# Side-chain swaps in a nanobody against D,D-heptose 1,7-bisphosphate phosphatase

The target was bacterial D,D-heptose 1,7-bisphosphate phosphatase.

Target sequence: MENQAGFGGLNIMKNEKNKCVFLDRDGVLIKDVSYLKNPDDIFILPGTIDALKYFKINGFLLIIVTNQAGIAKGFFNMDDLAAVNGRLLKIYESVGIAIDDLYFCPHHENGIVEPYNIKCACRKPNTEMIMNGVRKFGIDVGKSFMVGDKDSDIILAKNSGLSSFYVRNSMYEHDESIIPDFYVRDLKEVSQIIANLV

Starting nanobody, numbered sequentially along the chain: QVQLQESGGGLVQPGGSLRLSCAASGFTFSLSEMYWVRQAPEKGLEWVSVIVHIEGTTYYADSVKGRFTVSRDNAKNTLYLQMNSLKPEDAAQYYCAKDNEGSDGSIKLVRGQGTQVTVSS

In silico complex, binder last:
């Protein structure tokens, strides 16, 4: 059995810390169609596969963190979400990309579906999903990034000590007083900027 | 500064129809998902329908599916609810609404003053 099975990982976490790109799913990795339910409706955004490969080659962990309030709102269920996320991970595996983890928040306090219609610690910009990844993988937040397309992703990065990339799109209103570390058009630009930071 | 003004309520017989309107201002309407919610006396708020900002996507509560149709006119910043085959249990104060997410992660449902729908048997 390999020495790294659990024990090696714990020792690394105490003495060395990993770097990570935390990624929103909708509007960053795949086209945002609001409350995506059907895996056949997944559309991989241009340039994202190359960017993800760049991040892996350069030693970044890749962790998806996504708000999925459609569960609390009754627009889709946990099986639907598992099917969509599972298909996305299979698409990435098929092109040689291993996503290190995926966290989601099914909650919305204004939802209708119990037990998901609660206020929670995991819905972005709350930091629970980030902190779960940080603890599990021993992540150095000072060397790590959050990429998102909503104001809550910028605030999440600030609350978590992450550098932020805000993906501009016309899908969501942006409060100009909420300032990310970088404005980008897509994940390809994120990879280009990170390449110049080193 | 979110402003929502509902209109078009009234008294209707069972089986009748009404069309509700909601005039919106103070936010980018075309980029917002919009809700219809209702409240009957001594009951909590009930979600009726939602229309997302991506065209053609609508959702309905099971109790109104096939009878109600939500729509929007982004040029007029107006949300609509066409209510057909009205039943006594549809009688309620109807509100248009949006979630207003604050920078601190708080979520506040913003709604107008409402418009009353009464279904007399």
């Amino acid at each position: 059995m390999e020495n790294q099975a659990g024990f090696g990982g714990l020792n690394i976490m105490k003495n060395e810390k990993n770097k990570c790109v935390f990624l929103d799913r909708d509007g960053v990795l795949i086209k945002d169609v609001s409350y995506l339910k059907n895996p056949d409706d997944i559309f991989i955004l241009p340039g994202t596969i190359d960017a993800l490969k760049y991040f892996k080659i350069n030693g970044f962990l890749l962790i998806i963190v996504t708000n999925q309030a459609g569960i609390a709102k009754g627009f889709f269920n946990m099986d639907d979400l598992a099917a969509v996320n599972g298909r996305l991970l299979k698409i990435y595996e098929s092109v040689g990309i291993a996503i290190d983890d995926l966290y989601f928040c099914p909650h919305h306090e204004n939802g209708i579906v119990e037990p998901y219609n609660i206020k929670c610690a995991c819905r972005k910009p709350n930091t629970e999903m980030i902190m779960n990844g940080v603890r599990k993988f021993g992540i150095d937040v000072g060397k790590s990034f959050m990429v998102g397309d909503k104001d809550s992703d910028i605030i999440l990065a600030k609350n978590s000590g992450l550098s932020s990339f805000y993906v501009r799109n016309s899908m969501y209103e942006h409060d100009e007083s909420i300032i990310p570390d970088f404005y980008v058009r897509d994940l390809k630009e994120v990879s280009q900027i990170i390449a110049n930071l080193v | 500064q979110v402003q929502l003004q509902e209109s078009g309520g009234g008294l209707v017989q069972p089986g009748g129809s009404l069309r509700l309107s909601c005039a919106a201002s103070g936010f980018t309407f075309s980029l917002s998902e919009m809700y219809w919610v209702r409240q009957a006396p001594e009951k909590g708020l009930e979600w009726v329908s939602v229309i997302v900002h991506i065209e053609g996507t609508t959702y309905y509560a099971d109790s109104v599916k096939g009878r109600f149709t939500v729509s929007r006119d982004n040029a007029k910043n107006t949300l609509y609810l066409q209510m057909n085959s009205l039943k006594p249990e549809d009688a309620a104060q109807y509100y248009c609404a949006k979630d207003n997410e604050g920078s601190d992660g708080s979520i506040k449902l913003v709604r107008g003053q409402g418009t009353q729908v009464t279904v007399s048997s």

All structures and binding effects described here were computed, and none was tested by experiment.

## His53Met

Swapping His53 in the binder's CDR2 for methionine weakened the modelled interaction. Histidine had hydrogen-bonded to the backbone of target Met171 and rested against Met171 and Tyr172. Methionine's side chain cannot donate such a bond, a possible explanation, although the mutant could not be placed reliably enough to check.

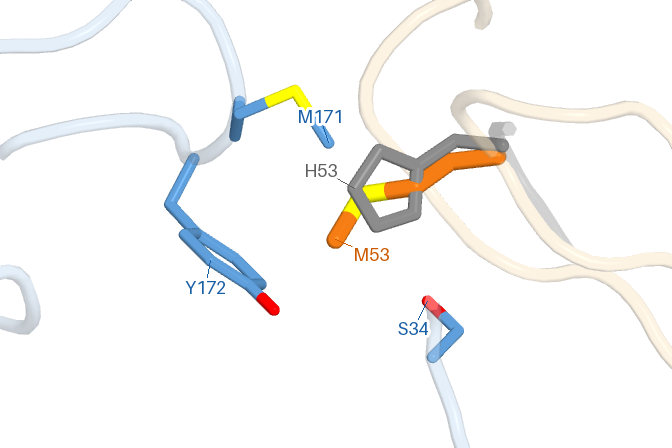
His53Met, overlaid on the earlier pose, with the old side chain gray, the new one orange, and target Ser34, Met171 and Tyr172 blue. The close-ups each come from a single predicted structure, whose polar contacts are dashed; only those that persist from model to model count as bonds in the text.

## Asp99Glu

With Asp99Glu in CDR3, the modelled interaction became much stronger, and this mutant became the incumbent, the design on which further swaps were made. Aspartate had formed a salt bridge with target Lys73 and a hydrogen bond with Asn110. Glutamate kept these and added a hydrogen bond to target His108, probably because its extra methylene carried the same charge farther.

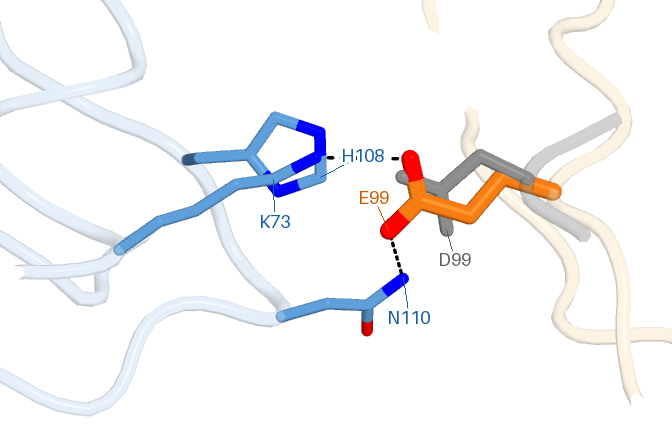
Asp99Glu with target Lys73, His108 and Asn110.

## Val50Met

Val50Met in CDR2 left the modelled interaction about the same. Valine had leaned against target Phe75, and methionine reached target Tyr35 as well. Binder Ile54 meanwhile lost touch with target Ser34, perhaps offsetting the gain. Valine stayed.

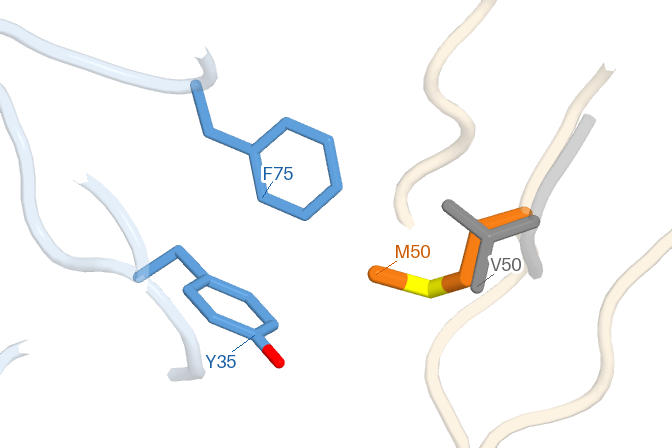
Val50Met beside target Tyr35 and Phe75.

## His53Gly and Ser103Asn

Combining His53Gly in CDR2 with Ser103Asn in CDR3 made the modelled interaction far weaker. Glycine gave up histidine's hold on target Met171 and Tyr172, and its CDR2 neighbours lost contacts with target Asp32, Val33 and Ser34. Ser103 had only grazed target Pro125 and Ile155, whereas asparagine hydrogen-bonded to Asp175 and touched Ile178. The CDR2 losses may have dominated, but neither swap was tested alone.

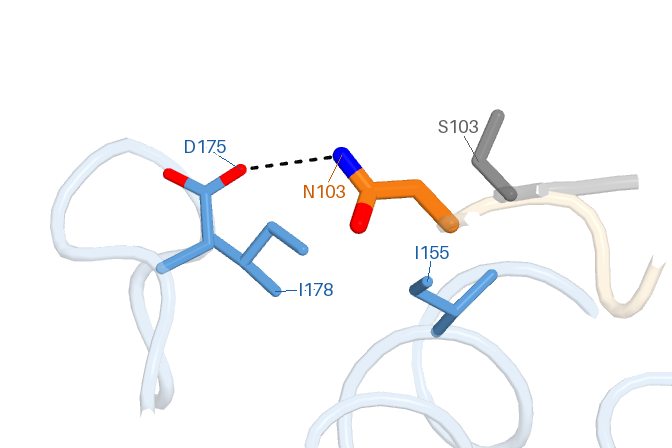
Ser103Asn with target Ile155, Asp175 and Ile178.

## Leu31Lys and Thr57Lys

Leu31Lys in CDR1 and Thr57Lys in CDR2 together strengthened the modelled interaction, and both entered the incumbent. Binder Lys31 retained leucine's contacts with target Met171 and Tyr172 and extended to Glu173, a suitable neighbour for a positive charge. Thr57 had lacked a steady partner, while Lys57 hydrogen-bonded to the backbone of target Val33 and Ser34. Either swap, or both, could have produced the gain.

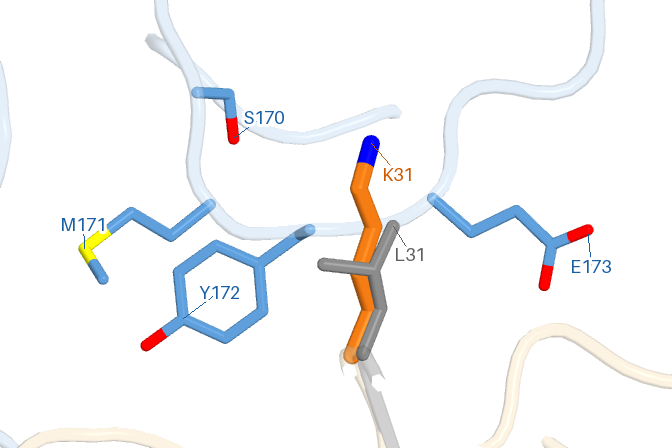
Leu31Lys alongside target Ser170, Met171, Tyr172 and Glu173.

## Glu55Tyr and Gly105Lys

The mutant carrying Glu55Tyr in CDR2 and Gly105Lys in CDR3 had a much weaker modelled interaction. Tyrosine preserved the contact with target Val33 and added a hydrogen bond to target Lys31. Position 105 went from brushing target Glu109 and Pro125 to brushing Lys119.

The cost seemed to lie elsewhere. Although the backbone of binder Ile107 gained a hydrogen bond to target Asn110, the binder lost Glu101's salt bridge to Arg123, Glu99's bond to His108 and Ile54's contact with Asp32.

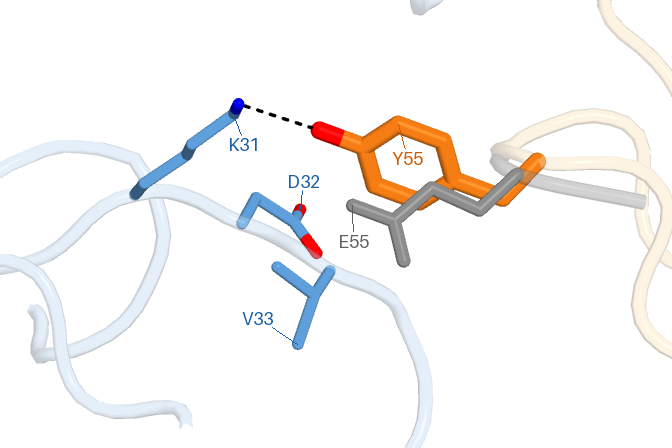
Glu55Tyr near target Lys31, Asp32 and Val33.

## Val50Ala and Tyr59Asp

Two CDR2 swaps, Val50Ala and Tyr59Asp, sharply weakened the modelled interaction. Both original residues had rested on target Phe75, while their replacements touched only target Tyr35. Nearby hydrogen bonds rearranged, and binder Lys31 parted from target Met171 and Tyr172. Removing hydrophobic cover from the Phe75 ring was a plausible cause, though the swaps' effects could not be separated.

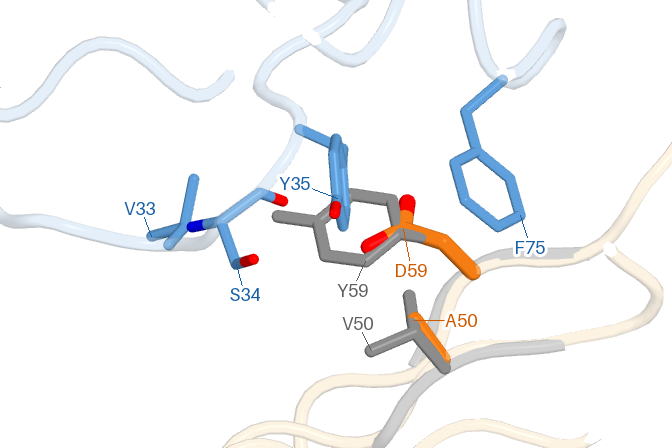
Val50Ala and Tyr59Asp, with the old binder overlaid on the new pose, near target Val33, Ser34, Tyr35 and Phe75.

## Ile54Asn

After Ile54Asn in CDR2, the modelled interaction was essentially unchanged. Isoleucine had nestled among target Asp32, Val33, Ser34, Met171 and Tyr172. Asparagine stayed against Met171 and hydrogen-bonded to the Asp32 backbone, while binder His53 gained packing against Met171. These gains apparently balanced the lost contacts, and the incumbent kept isoleucine.

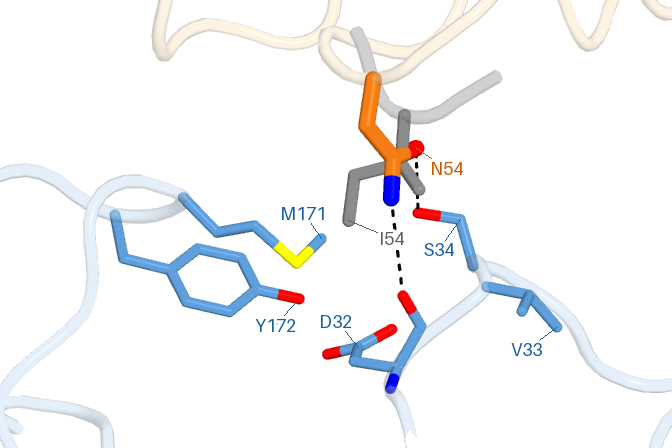
Ile54Asn among target Asp32, Val33, Ser34, Met171 and Tyr172.

## Glu55Leu

Glu55Leu in CDR2 made no appreciable difference to the modelled interaction and was not adopted. Both side chains lay against target Val33, suggesting that this contact did not need a negative charge.

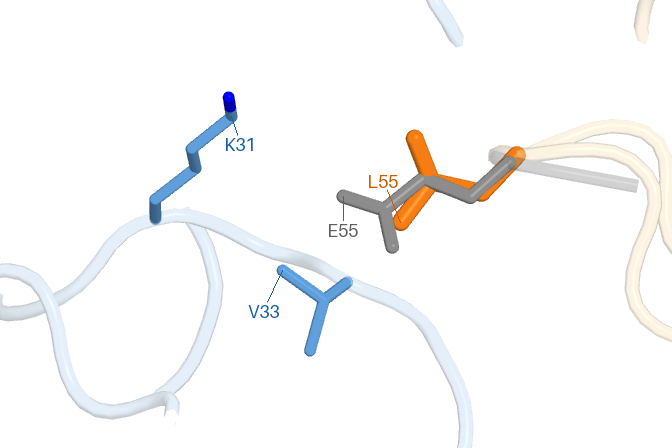
Glu55Leu beside target Lys31 and Val33.

## Glu33Trp and Ser103Leu

Pairing Glu33Trp in CDR1 with Ser103Leu in CDR3 left the modelled interaction far weaker. Glu33 had formed a salt bridge with target Lys73 and both touched and hydrogen-bonded to target Tyr35, whereas Ser103 had hardly engaged the target. Replacing a well-paired acid with a bulky neutral ring was the likelier problem, but the mutant yielded no dependable pose to support that reading.

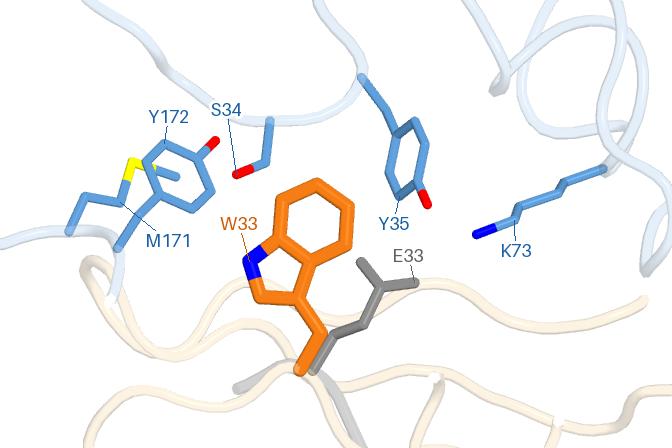
Glu33Trp with target Ser34, Tyr35, Lys73, Met171 and Tyr172.

## Lys57Ile

Lys57Ile in CDR2 greatly weakened the modelled interaction. Lysine's hydrogen bonds to the backbone of target Val33 and Ser34 gave way to a glancing contact with Val33. Binder His53 also lost its bond to target Met171, despite now resting against it, and binder Ile54 lost target Asp32 and Tyr172. Lysine's amino group may therefore have helped seat the whole loop.

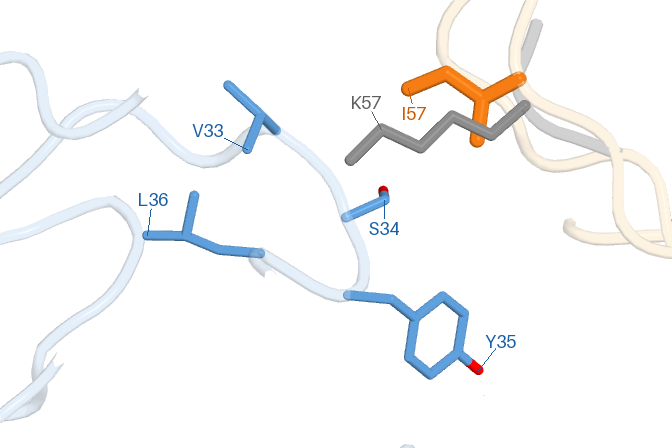
Lys57Ile near target Val33, Ser34, Tyr35 and Leu36.

## Lys57Arg

With Lys57Arg at the same position, the modelled interaction got weaker. Arginine kept the positive charge and bonded to the backbone of target Val33 and Ser34, as lysine had, so the contacts did not explain the decline. Lysine remained.

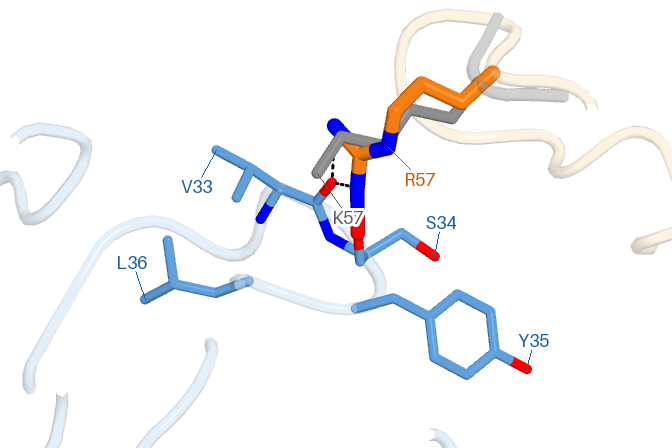
Lys57Arg near target Val33, Ser34, Tyr35 and Leu36.

## His53Asn

The CDR2 swap His53Asn held the modelled interaction roughly level, so histidine stayed. Asparagine preserved the hydrogen bond to the backbone of target Met171, although binder positions 53 and 54 both lost contact with target Tyr172. Beside the methionine and glycine mutants, this suggested that the hydrogen bond mattered more than the ring.

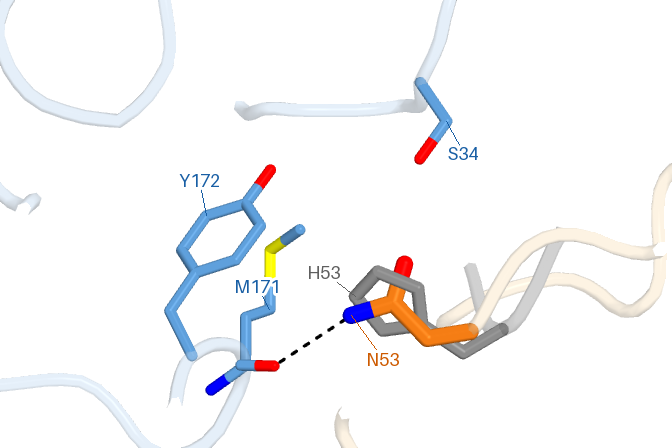
His53Asn with target Ser34, Met171 and Tyr172.

## Val52Thr

Val52Thr in CDR2 produced a stronger modelled interaction and a new incumbent. Valine had touched target Tyr35. Threonine also met target Ser34, which binder Ile54 ceased to contact. Threonine has valine's branched shape with a hydroxyl replacing a methyl, which may have suited this partly polar site, although no new hydrogen bond appeared.

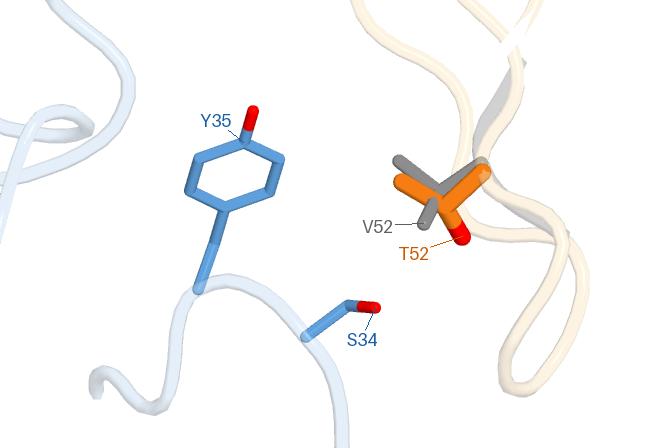
Val52Thr beside target Ser34 and Tyr35.

## Gly105Lys and Ile107Val

When Gly105Lys and Ile107Val were combined in CDR3, the modelled interaction weakened. Lys105 settled against target Pro125, which glycine had only skimmed. Val107 kept the contact with target His108 and its own backbone's bond to Glu109, but lost isoleucine's packing against Glu109 and Arg123. Binder Glu99 also lost its bond to His108, and binder Lys31 lost target Ser170 and Glu173. Shortening residue 107 may have hurt, but the lysine could not be cleared of blame.

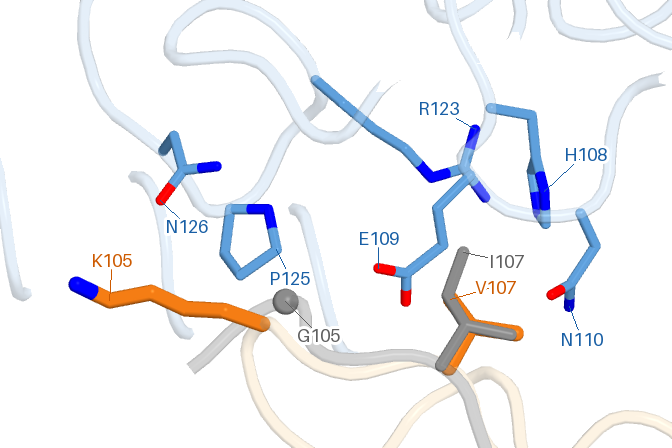
Gly105Lys and Ile107Val with target His108, Glu109, Arg123 and Pro125.

## Tyr35His and Val50Tyr

The binder swaps Tyr35His in CDR1 and Val50Tyr in CDR2 gave a weaker modelled interaction. Binder Tyr35 had hydrogen-bonded to target Lys73, while the shorter histidine found no lasting partner. Tyr50 retained valine's contact with target Phe75 and also touched Lys73. That extra packing perhaps failed to replace the hydrogen bond, or the larger ring carried its own cost.

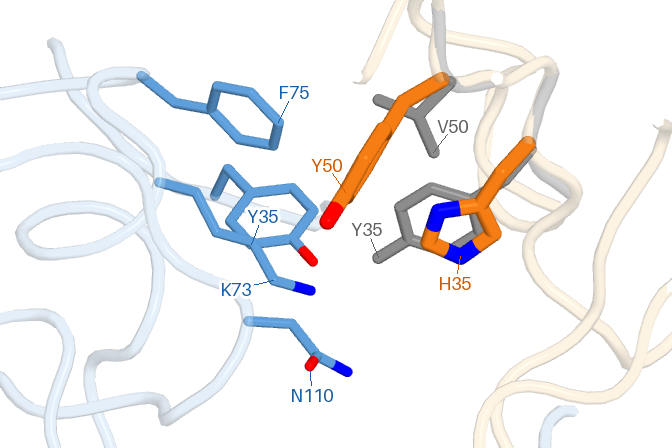
Binder Tyr35His and Val50Tyr with target Tyr35, Lys73, Phe75 and Asn110.

## Tyr59Gln

Tyr59Gln in CDR2 made the modelled interaction weaker. Tyrosine had lain against target Tyr35 and Phe75. Glutamine kept Phe75 and hydrogen-bonded to the backbone of target Gly74 but lost Tyr35, while binder framework Trp47 lost Phe75. Consistent with the mutant containing Tyr59Asp, this aromatic patch seemed to prefer a ring.

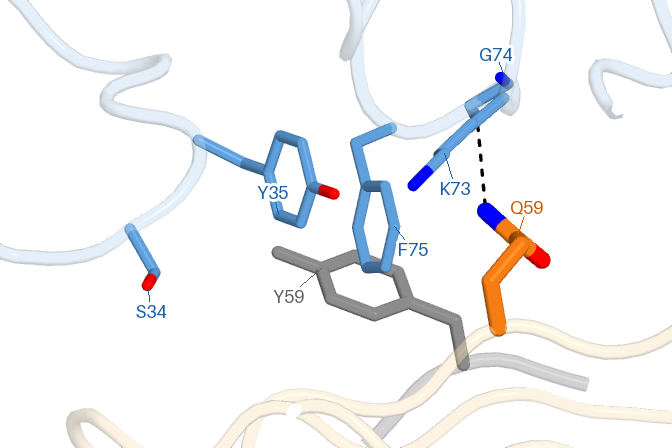
Tyr59Gln near target Tyr35, Gly74 and Phe75.

## Glu99Arg and Ile107Gln

With Glu99Arg and Ile107Gln in CDR3, the modelled interaction became much weaker. Arginine put a positive charge beside target Lys73, forfeiting glutamate's salt bridge and its hydrogen bonds to His108 and Asn110. Gln107 bonded to target His108 and, through its backbone, Asn110, but lost isoleucine's contacts with Glu109 and Arg123. Charge repulsion was a likely contributor, though it was not isolated.

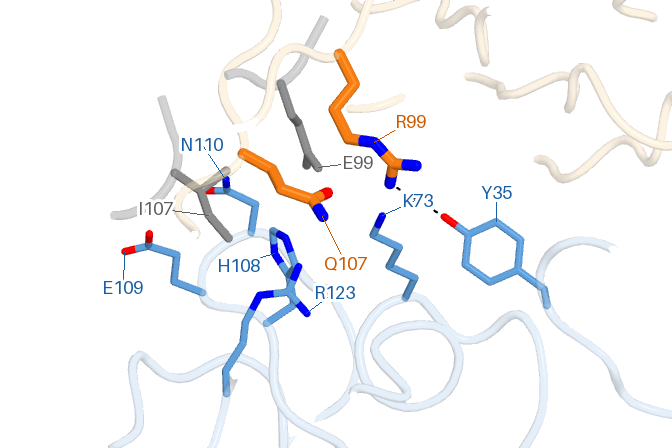
Glu99Arg and Ile107Gln with target Lys73, His108, Glu109, Asn110 and Arg123.

## Leu31Lys, Val52Thr, Thr57Lys and Asp99Glu together

The best design overall carried these four swaps, and its modelled interaction, in a confidently predicted pose, was far stronger than the starting nanobody's.

Final sequence: QVQLQESGGGLVQPGGSLRLSCAASGFTFSKSEMYWVRQAPEKGLEWVSVITHIEGKTYYADSVKGRFTVSRDNAKNTLYLQMNSLKPEDAAQYYCAKENEGSDGSIKLVRGQGTQVTVSS

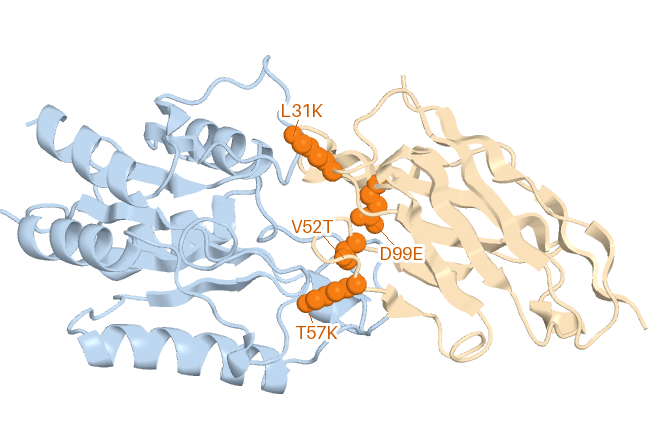
The whole final complex, with the target pale blue, the binder pale orange and the side chains that differ from the start as orange spheres.

## What this target wanted from a binder

Around target Lys73, the predictions favored acidic and hydrogen-bonding partners: binder Glu33, Tyr35 and, on the clearest evidence, glutamate at 99. Exposed target backbone was best met by donors, with lysine at binder 57 for Val33 and Ser34, and histidine or asparagine at 53 for Met171. Threonine was preferred to valine at 52.

The target's Tyr35 and Phe75 suited an aromatic residue at binder 59, with Trp47 and Val50 also covering Phe75. The best design further placed binder Ile107 and Glu101 against target Arg123, and binder Lys31 and Thr28 against target Glu173, although their individual contributions were not isolated. Binder positions 50, 54 and 55 tolerated methionine, asparagine and leucine, respectively.

The predictions argued against hydrophobic replacements at 53 or 57, arginine at 57 and loss of the ring at 59. Paired swaps also cautioned against putting positive charge beside target Lys73, removing its polar partners or placing lysine at binder 105.